Mutational refinement of a minibinder against a staphylococcal protein

The target is a protein from Staphylococcus, or possibly one domain of it: MNLFTVYLEKIYQNTIKSSIVNCQENLNKKLHSTKQYIQYLNRKRVYIVELIEKLTLEIENKYIDLLDQYQISNIQRMENIENAELNALMKELNEAETDCARIEADLTYQNKTRITLERECDMIAQMSLVA

The starting binder is: SSAREARRQLEIQIRLLVGELRLGRILRRRRRAAGLSAEPTEEDRADEPALRIGSAFRSGRISTDEAIRQLRASRSPNARAIADEALSV

Folding the sequences together gives this model.
């Protein structure tokens, strides 16, 4: 083995080690960012679920108010009453449910991404131990 | 009094209407999170008959007592909770 061949082998090995370190660093950054985004989505989900429950109670209270206002004795007559506040509450509830569904779908996707990145981080960590 | 009991019955009925609304939205939210082409879960299959009980009550096809009996007999925990909450007025 001559000195030129030894020199080329050293350059090749250093290039491989540098590539592994860069890949590991990039994967760790992506994993951290993904975990932070998941935390943000979980906070939004908690807020939206609480809003949905609040709106449901407001709708119940509005139905009770309508019983008193129109002195209803037959609940089926409730459907014939036009009420702008009730309609607005129903619209807000539908929008909140749609938002909740979008957040839950994104959480599912982001958790799959997190798991993939964790596997890749484990794989690259094993490569750095061998190299 | 008779008036107080009539009021309680109407409040029970309101809670059945709100329970149907809540259950329908729970089911739709689960389906959208799973994807529109996903197979129904066991929870979905239990909850769907309970929505039909709620619709039958809302339209007047079954009485309040019938709706409560059918919801309490449902294999859906959400349906049983709706009946229990309505009776707690």
């Amino acid at each position: 083995m001559n000195l030129f061949t030894v020199y080329l082998e050293k350059i090749y090995q250093n290039t491989i080690k540098s590539s592994i370190v860069n890949c590991q660093e990039n994967l760790n950054k992506k994993l951290h960012s993904t975990k932070q985004y998941i935390q943000y989505l979980n906070r939004k989900r908690v807020y939206i679920v609480e809003l949905i429950e609040k709106l449901t109670l407001e709708i119940e209270n509005k139905y009770i108010d309508l019983l008193d206002q129109y002195q209803i004795s037959n609940i089926q007559r409730m459907e014939n009453i036009e009420n702008a506040e009730l309609n607005a509450l129903m619209k807000e509830l539908n929008e909140a449910e749609t938002d909740c569904a979008r957040i839950e779908a994104d959480l599912t996707y982001q958790n799959k991404t997190r798991i993939t990145l964790e596997r890749e981080c484990d794989m690259i960590a094993q490569m750095s131990l061998v190299a | 009094s008779s008036a107080r009991e009539a009021r309680r019955q109407l409040e029970i009925q309101i809670r059945l209407l709100v329970g149907e609304l809540r259950l329908g939205r729970i089911l739709r939210r689960r389906r959208r999170a799973a994807g529109l082409s996903a197979e129904p879960t066991e929870e979905d299959r239990a909850d769907e008959p309970a929505l039909r009980i709620g619709s039958a009550f809302r339209s007047g096809r079954i009485s309040t007592d019938e709706a409560i009996r059918q919801l309490r007999a449902s294999r859906s925990p959400n349906a049983r909770a709706i009946a229990d909450e309505a009776l707690s007025v």

All structures and effects on binding described here are computed predictions, plausible but never measured.

1. The first mutant, L10A/I14V/V18F/R22M, alters the binder's first helix. L10 rests against target L67 and S73, I14 against Y63, I64, L67 and I75, and V18 against E60 and Y63, while R22 grazes E53 and T56. Predicted binding is far weaker, and the starting design remains the parent sequence. No reliable complex emerges. Shrinking two hydrophobic side chains while enlarging a third may spoil the fit, but no single mutation can be blamed.

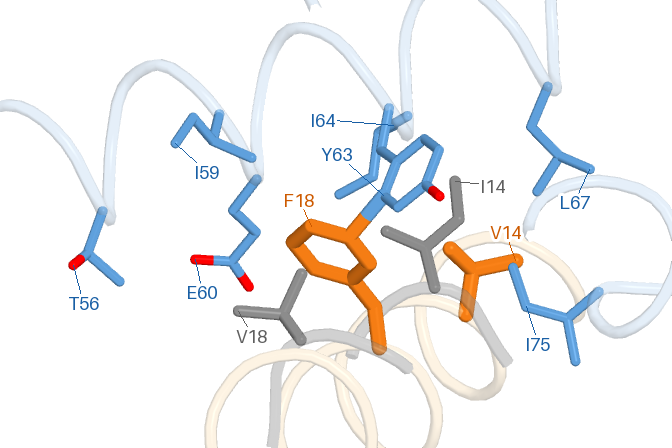
I14V and V18F near target E60, Y63, I64 and L67, with old side chains in gray, new ones in orange and target residues in blue. Here and below, any dashes link polar atoms that lie close in one sampled model; some don't hold up in repeat predictions, and the text doesn't count them.

2. I14V/R58M shortens binder I14 within the hydrophobic patch around target Y63 and replaces R58, which lies against target E79 from the second helix. The pair ranks far lower and is dropped. Its placement on the target is uncertain, perhaps because this parent cannot spare both some hydrophobic surface and a positive charge beside a glutamate.

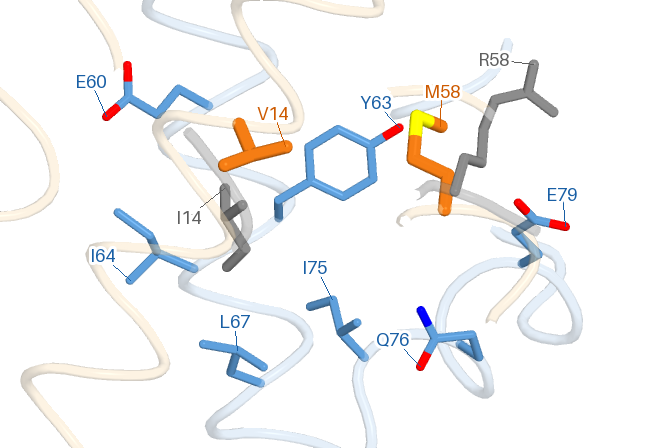
I14V and R58M superimposed on the parent's pose, with target Y63, I64, I75 and E79.

3. I26A trims a first-helix residue that has no consistent contact with the target. The mutation is predicted to be very harmful and is not kept. The binder has no well-defined position afterwards, and the contacts do not explain why.

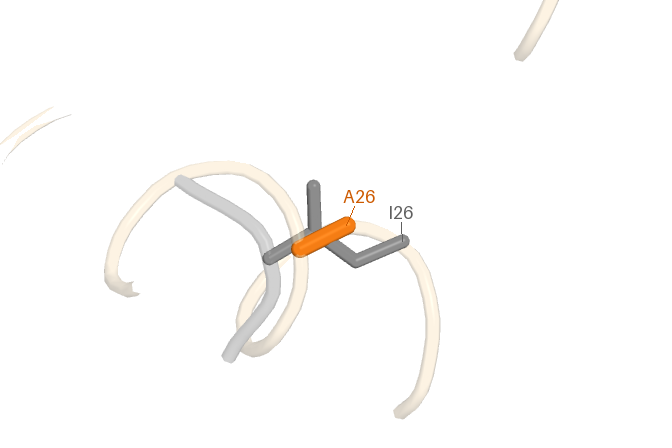
I26A, with no target residue near enough to be drawn.

4. L10Y/Q13F/R22Y/R58V puts three aromatic rings on the first helix and a valine on the second. In the parent sequence, L10 meets target L67 and S73, Q13 meets I75, R22 brushes E53 and T56, and R58 meets E79. The mutant scores far below its parent and is discarded. It yields no dependable binding mode, possibly because the rings crowd the interface.

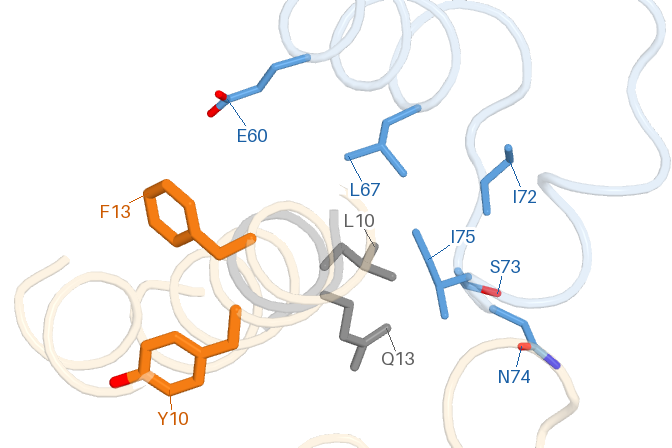
L10Y and Q13F overlaid on the parent's pose, beside target L67, S73 and I75.

5. E85S removes a charge from the binder's fourth helix, at a position without a regular partner on the target. It is predicted to be harmless but brings no gain, so the parent stands. S85 likewise makes no lasting contact, although elsewhere binder L21 parts from target L93.

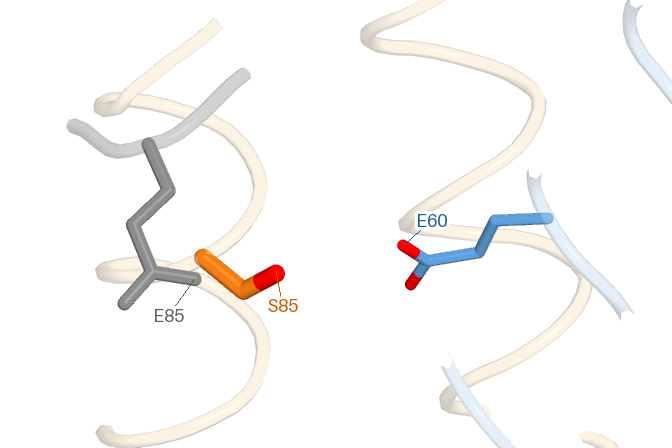
E85S, shown with target E60.

6. L17Y/R28E/R58M/R61E replaces binder L17, which touches target I75, and three arginines, of which only R58 engages the target, at E79. This mutant ranks higher and becomes the parent sequence. Y17 now lies against target Y63, M58 skims I75 and Q76, and neither new glutamate makes steady contact. Binder E11, I14 and R22 gain contacts with target I64, E60 and L93, respectively, while binder L10, L21 and R25 lose those with S73, L93 and E97. Pairing of the tyrosine rings is a plausible cause, but it cannot be separated from the large drop in positive charge.

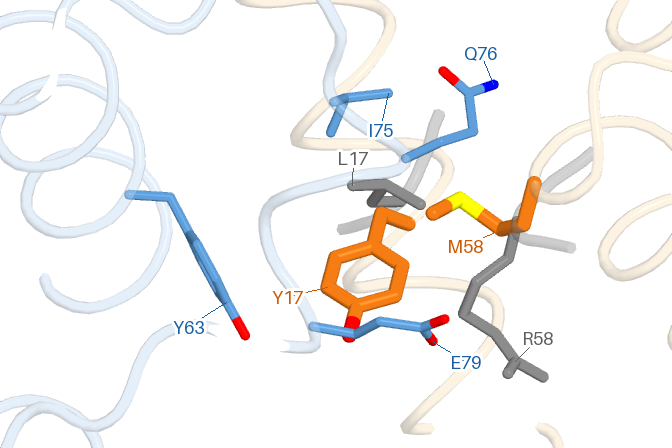
L17Y and R58M with target Y63, I75, Q76 and E79.

7. I14V is now made alone, where binder I14 contacts target E60, Y63, I64 and L67. Predicted binding is stronger, and the valine is carried forward. V14 keeps all these partners except L67, while binder R22 gains a hydrogen bond to target T56 and binder F57 settles against target I75. The smaller side chain may let the helix seat better. Because V14 and M58 together fared badly in mutant 2, their effect evidently depends on the other changes in mutant 6, perhaps Y17, one helical turn from V14.

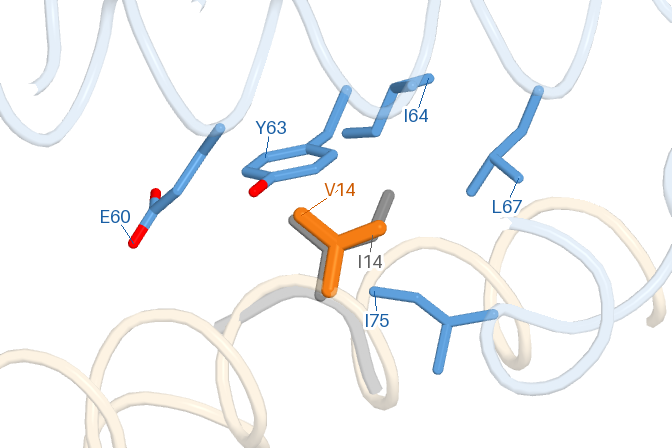
I14V among target E60, Y63, I64, L67 and I75.

8. In L10Q/E11R/E28A/E85S, binder L10 starts against target L67 and E11 against I64, whereas E28 and E85 lack stable partners. The combination is predicted to be helpful, and all four mutations are retained. Q10 and R11 preserve the old contacts, and A28 and S85 remain unengaged. Binder V18 gains target I59, while binder F57 loses its backbone hydrogen bond to target Q76. Polar and positive side chains may suit this acidic stretch of the target, though the contacts single out no cause.

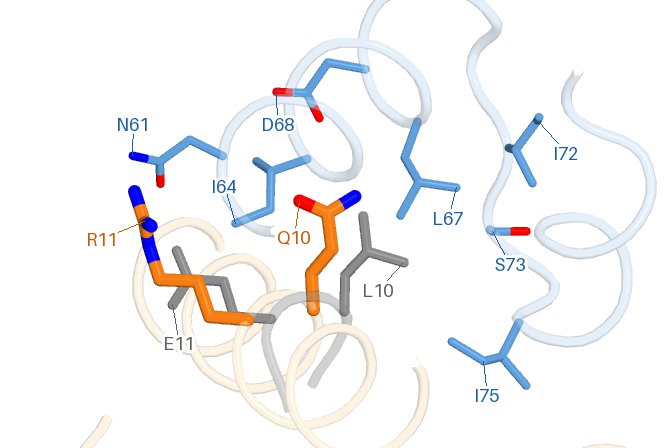
L10Q and E11R near target I64, L67 and D68.

9. R11K/V14M/R15E/V18I reworks the middle of the interface. Binder R11 touches target I64, V14 touches E60, Y63 and M78, V18 touches I59 and Y63, and R15 forms a salt bridge with E60. The mutant ranks far lower and is rejected. No trustworthy complex is predicted. Charge repulsion at target E60 and crowding from two enlarged hydrophobic residues are both possible reasons.

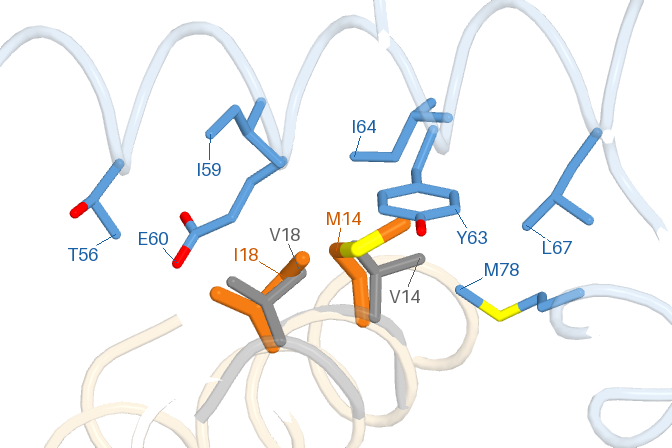
V14M and V18I placed on the parent's pose, with target I59, E60, Y63 and M78.

10. Q10L/Q13R/R25A/A28R restores two starting residues and changes two others. Binder Q10 contacts target L67, Q13 contacts I75, R25 only grazes M90 and N94, and A28 has no steady partner. Predicted binding is much weaker, leaving the parent sequence in place. The binder cannot be positioned reliably. Since L10 and R28 were compatible with the starting complex, suspicion falls on Q13R or R25A, but neither is isolated.

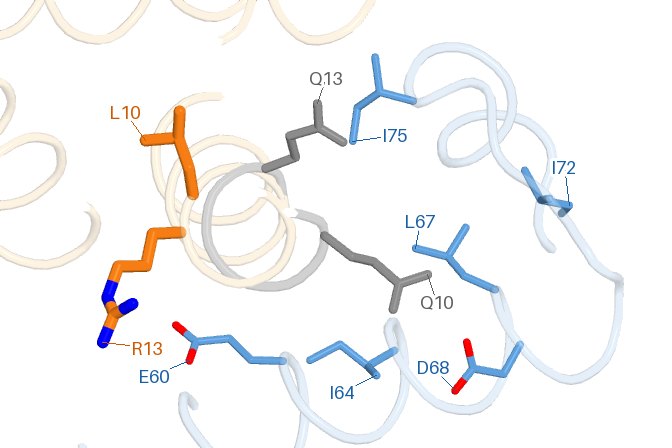
Q13R and Q10L superimposed on the parent's pose, near target L67, D68 and I75.

11. Q10M/R15E/R25M/F57N changes binder Q10 at target L67, R15 at its salt bridge with E60, R25 near M90 and N94, and F57 at I75. It scores below the parent and is not adopted. M10 keeps L67 and M25 lies against target L93 and N94, but E15 puts a negative charge beside E60, and N57 makes no persistent contact. Hydrogen bonds from binder R22 to target T56 and from binder R29 to target N94 also disappear. Repulsion and the lost interactions probably outweigh the added packing.

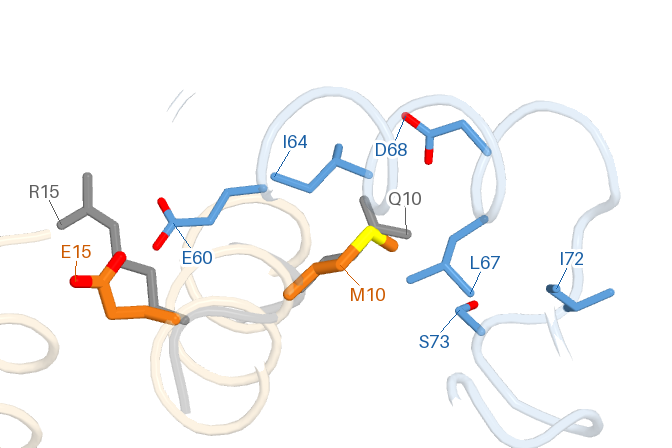
Q10M and R15E with target E60, I64 and L67.

12. Q10R/R11V/R22V/G60A replaces binder Q10 at target L67, R11 at I64, and the loop residue G60 near Q76. It also removes R22, which hydrogen-bonds to target T56, rests on L93 and pairs with E97. The set is predicted to be harmful and is dropped. R10 retains L67 and adds a salt bridge to target D68 and a hydrogen bond to the I72 backbone, while V11 and A60 keep the old contacts. V22, however, scarcely reaches L93 and E97, suggesting that losing the long side chain costs more than R10 supplies.

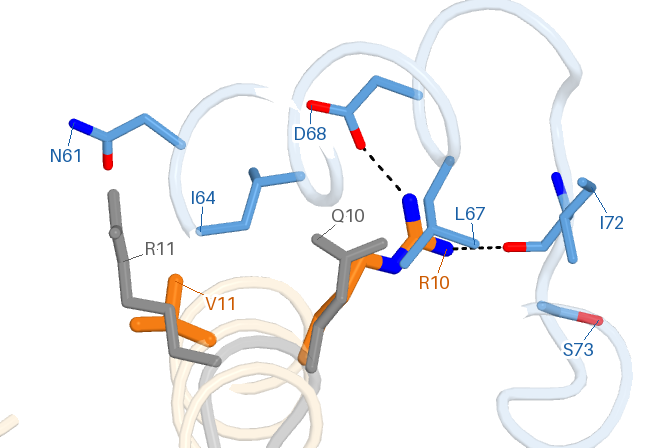
Q10R and R11V beside target I64, L67, D68 and I72.

13. R22K alone exchanges the binder arginine that spans target T56, L93 and E97 for another long, positive residue. Predicted binding is essentially unchanged, and the parent keeps R22. K22 maintains the T56 hydrogen bond and the L93 contact without the E97 salt bridge, so that bridge appears dispensable here.

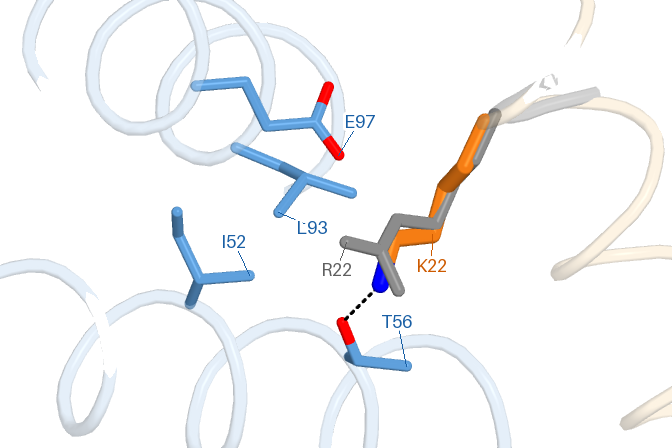
R22K with target I52, T56, L93 and E97.

14. R7N/R11M/R15G/Y17F replaces binder R7 and R15, which form salt bridges with target D68 and E60, together with R11 at target I64 and Y17 at Y63, M78 and E79. This mutant scores far below the parent sequence and is set aside. Its binding mode is unresolved. Losing both charge pairs is a likely contributor, though a helix-loosening glycine or the missing tyrosine hydroxyl could also matter.

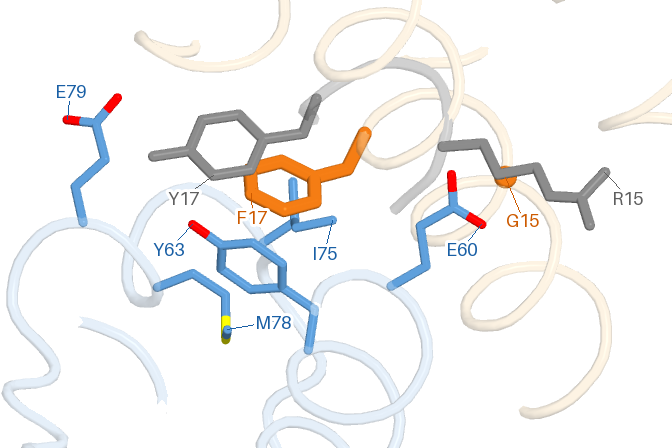
Y17F and R15G near target E60, Y63, M78 and E79.

15. G19Q/R25G removes one glycine from the first helix and introduces another. Binder G19 has no consistent target contact, and R25 only brushes target M90 and N94. The mutant ranks higher and becomes the parent. Neither new residue steadily engages the target, but binder Y17 gains target I75 and binder I26 gains target E97, while binder R22 loses its hydrogen bond to T56. Any benefit seems indirect, perhaps through a shift in how the helix lies.

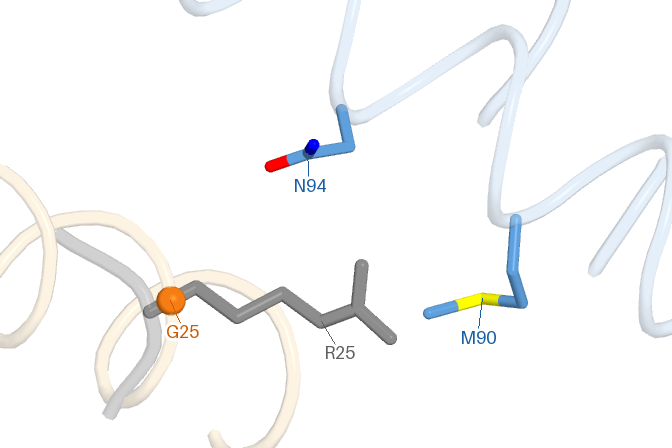
R25G with target M90 and N94.

16. Q13L/F57Y alters two hydrogen-bonding binder residues. Q13 bonds to the backbone of target S73 and I75 and rests against I75, while F57 has a backbone hydrogen bond to target Q76. Predicted binding is weaker, and neither mutation is kept. L13 touches target I75 and M78, and Y57 touches I75, but those hydrogen bonds are gone, as is the contact of binder I26 with target E97. A leucine side chain cannot satisfy exposed backbone groups, which may explain part of the decline.

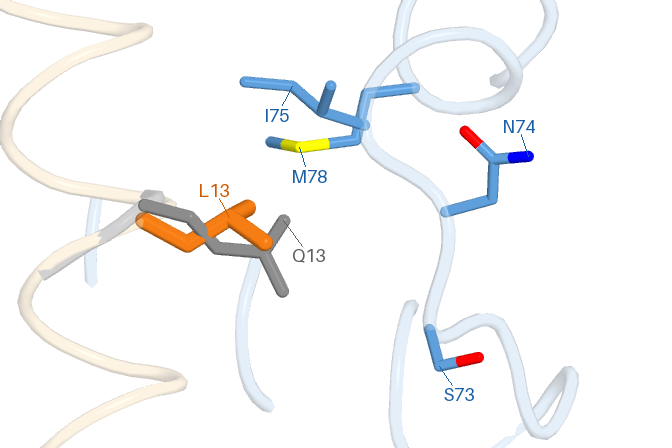
Q13L beside target S73, N74, I75 and M78.

The best design overall is mutant 15, which ranks far higher than the start and has a confidently predicted interface. It carries L10Q/E11R/I14V/L17Y/G19Q/R25G/R28A/R58M/R61E/E85S.

Its sequence is: SSAREARRQQRIQVRLYVQELRLGGILARRRRAAGLSAEPTEEDRADEPALRIGSAFMSGEISTDEAIRQLRASRSPNARAIADSALSV

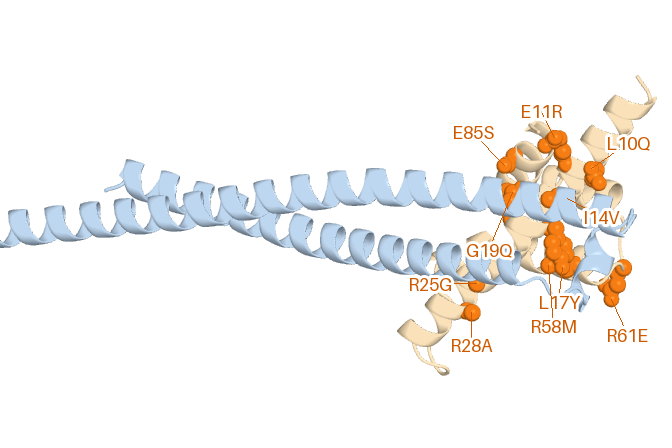
The final complex, with the target in pale blue, the binder in pale orange and side chains that differ from the start as orange spheres.

Against this target, the predictions favor a binder helix with a hydrophobic center and polar or positive flanks. Compact V14 and V18, aromatic Y17 and aliphatic L21 gather around target Y63, and between them also cover I59, I64 and I75. Binder R7 and R15 pair with target D68 and E60. Glutamines suit positions 10 and 13, where they combine packing with hydrogen bonds to target D68 and to the backbone of S73 and I75. Position 22 appears to need a long side chain that reaches target L93, with arginine and lysine serving about equally. Binder I26, R29 and F57 extend the interface to target E97, N94 and Q76, respectively.

The predictions disfavor alanine at binder position 26, at least in the starting sequence. They also disfavor mutants that replace Q13 or R15, enlarge V18, or put an uncharged residue at position 22, although these warnings rest on combined mutations. As I14V shows, even a small change at the center of the interface should be judged in the sequence that will carry it.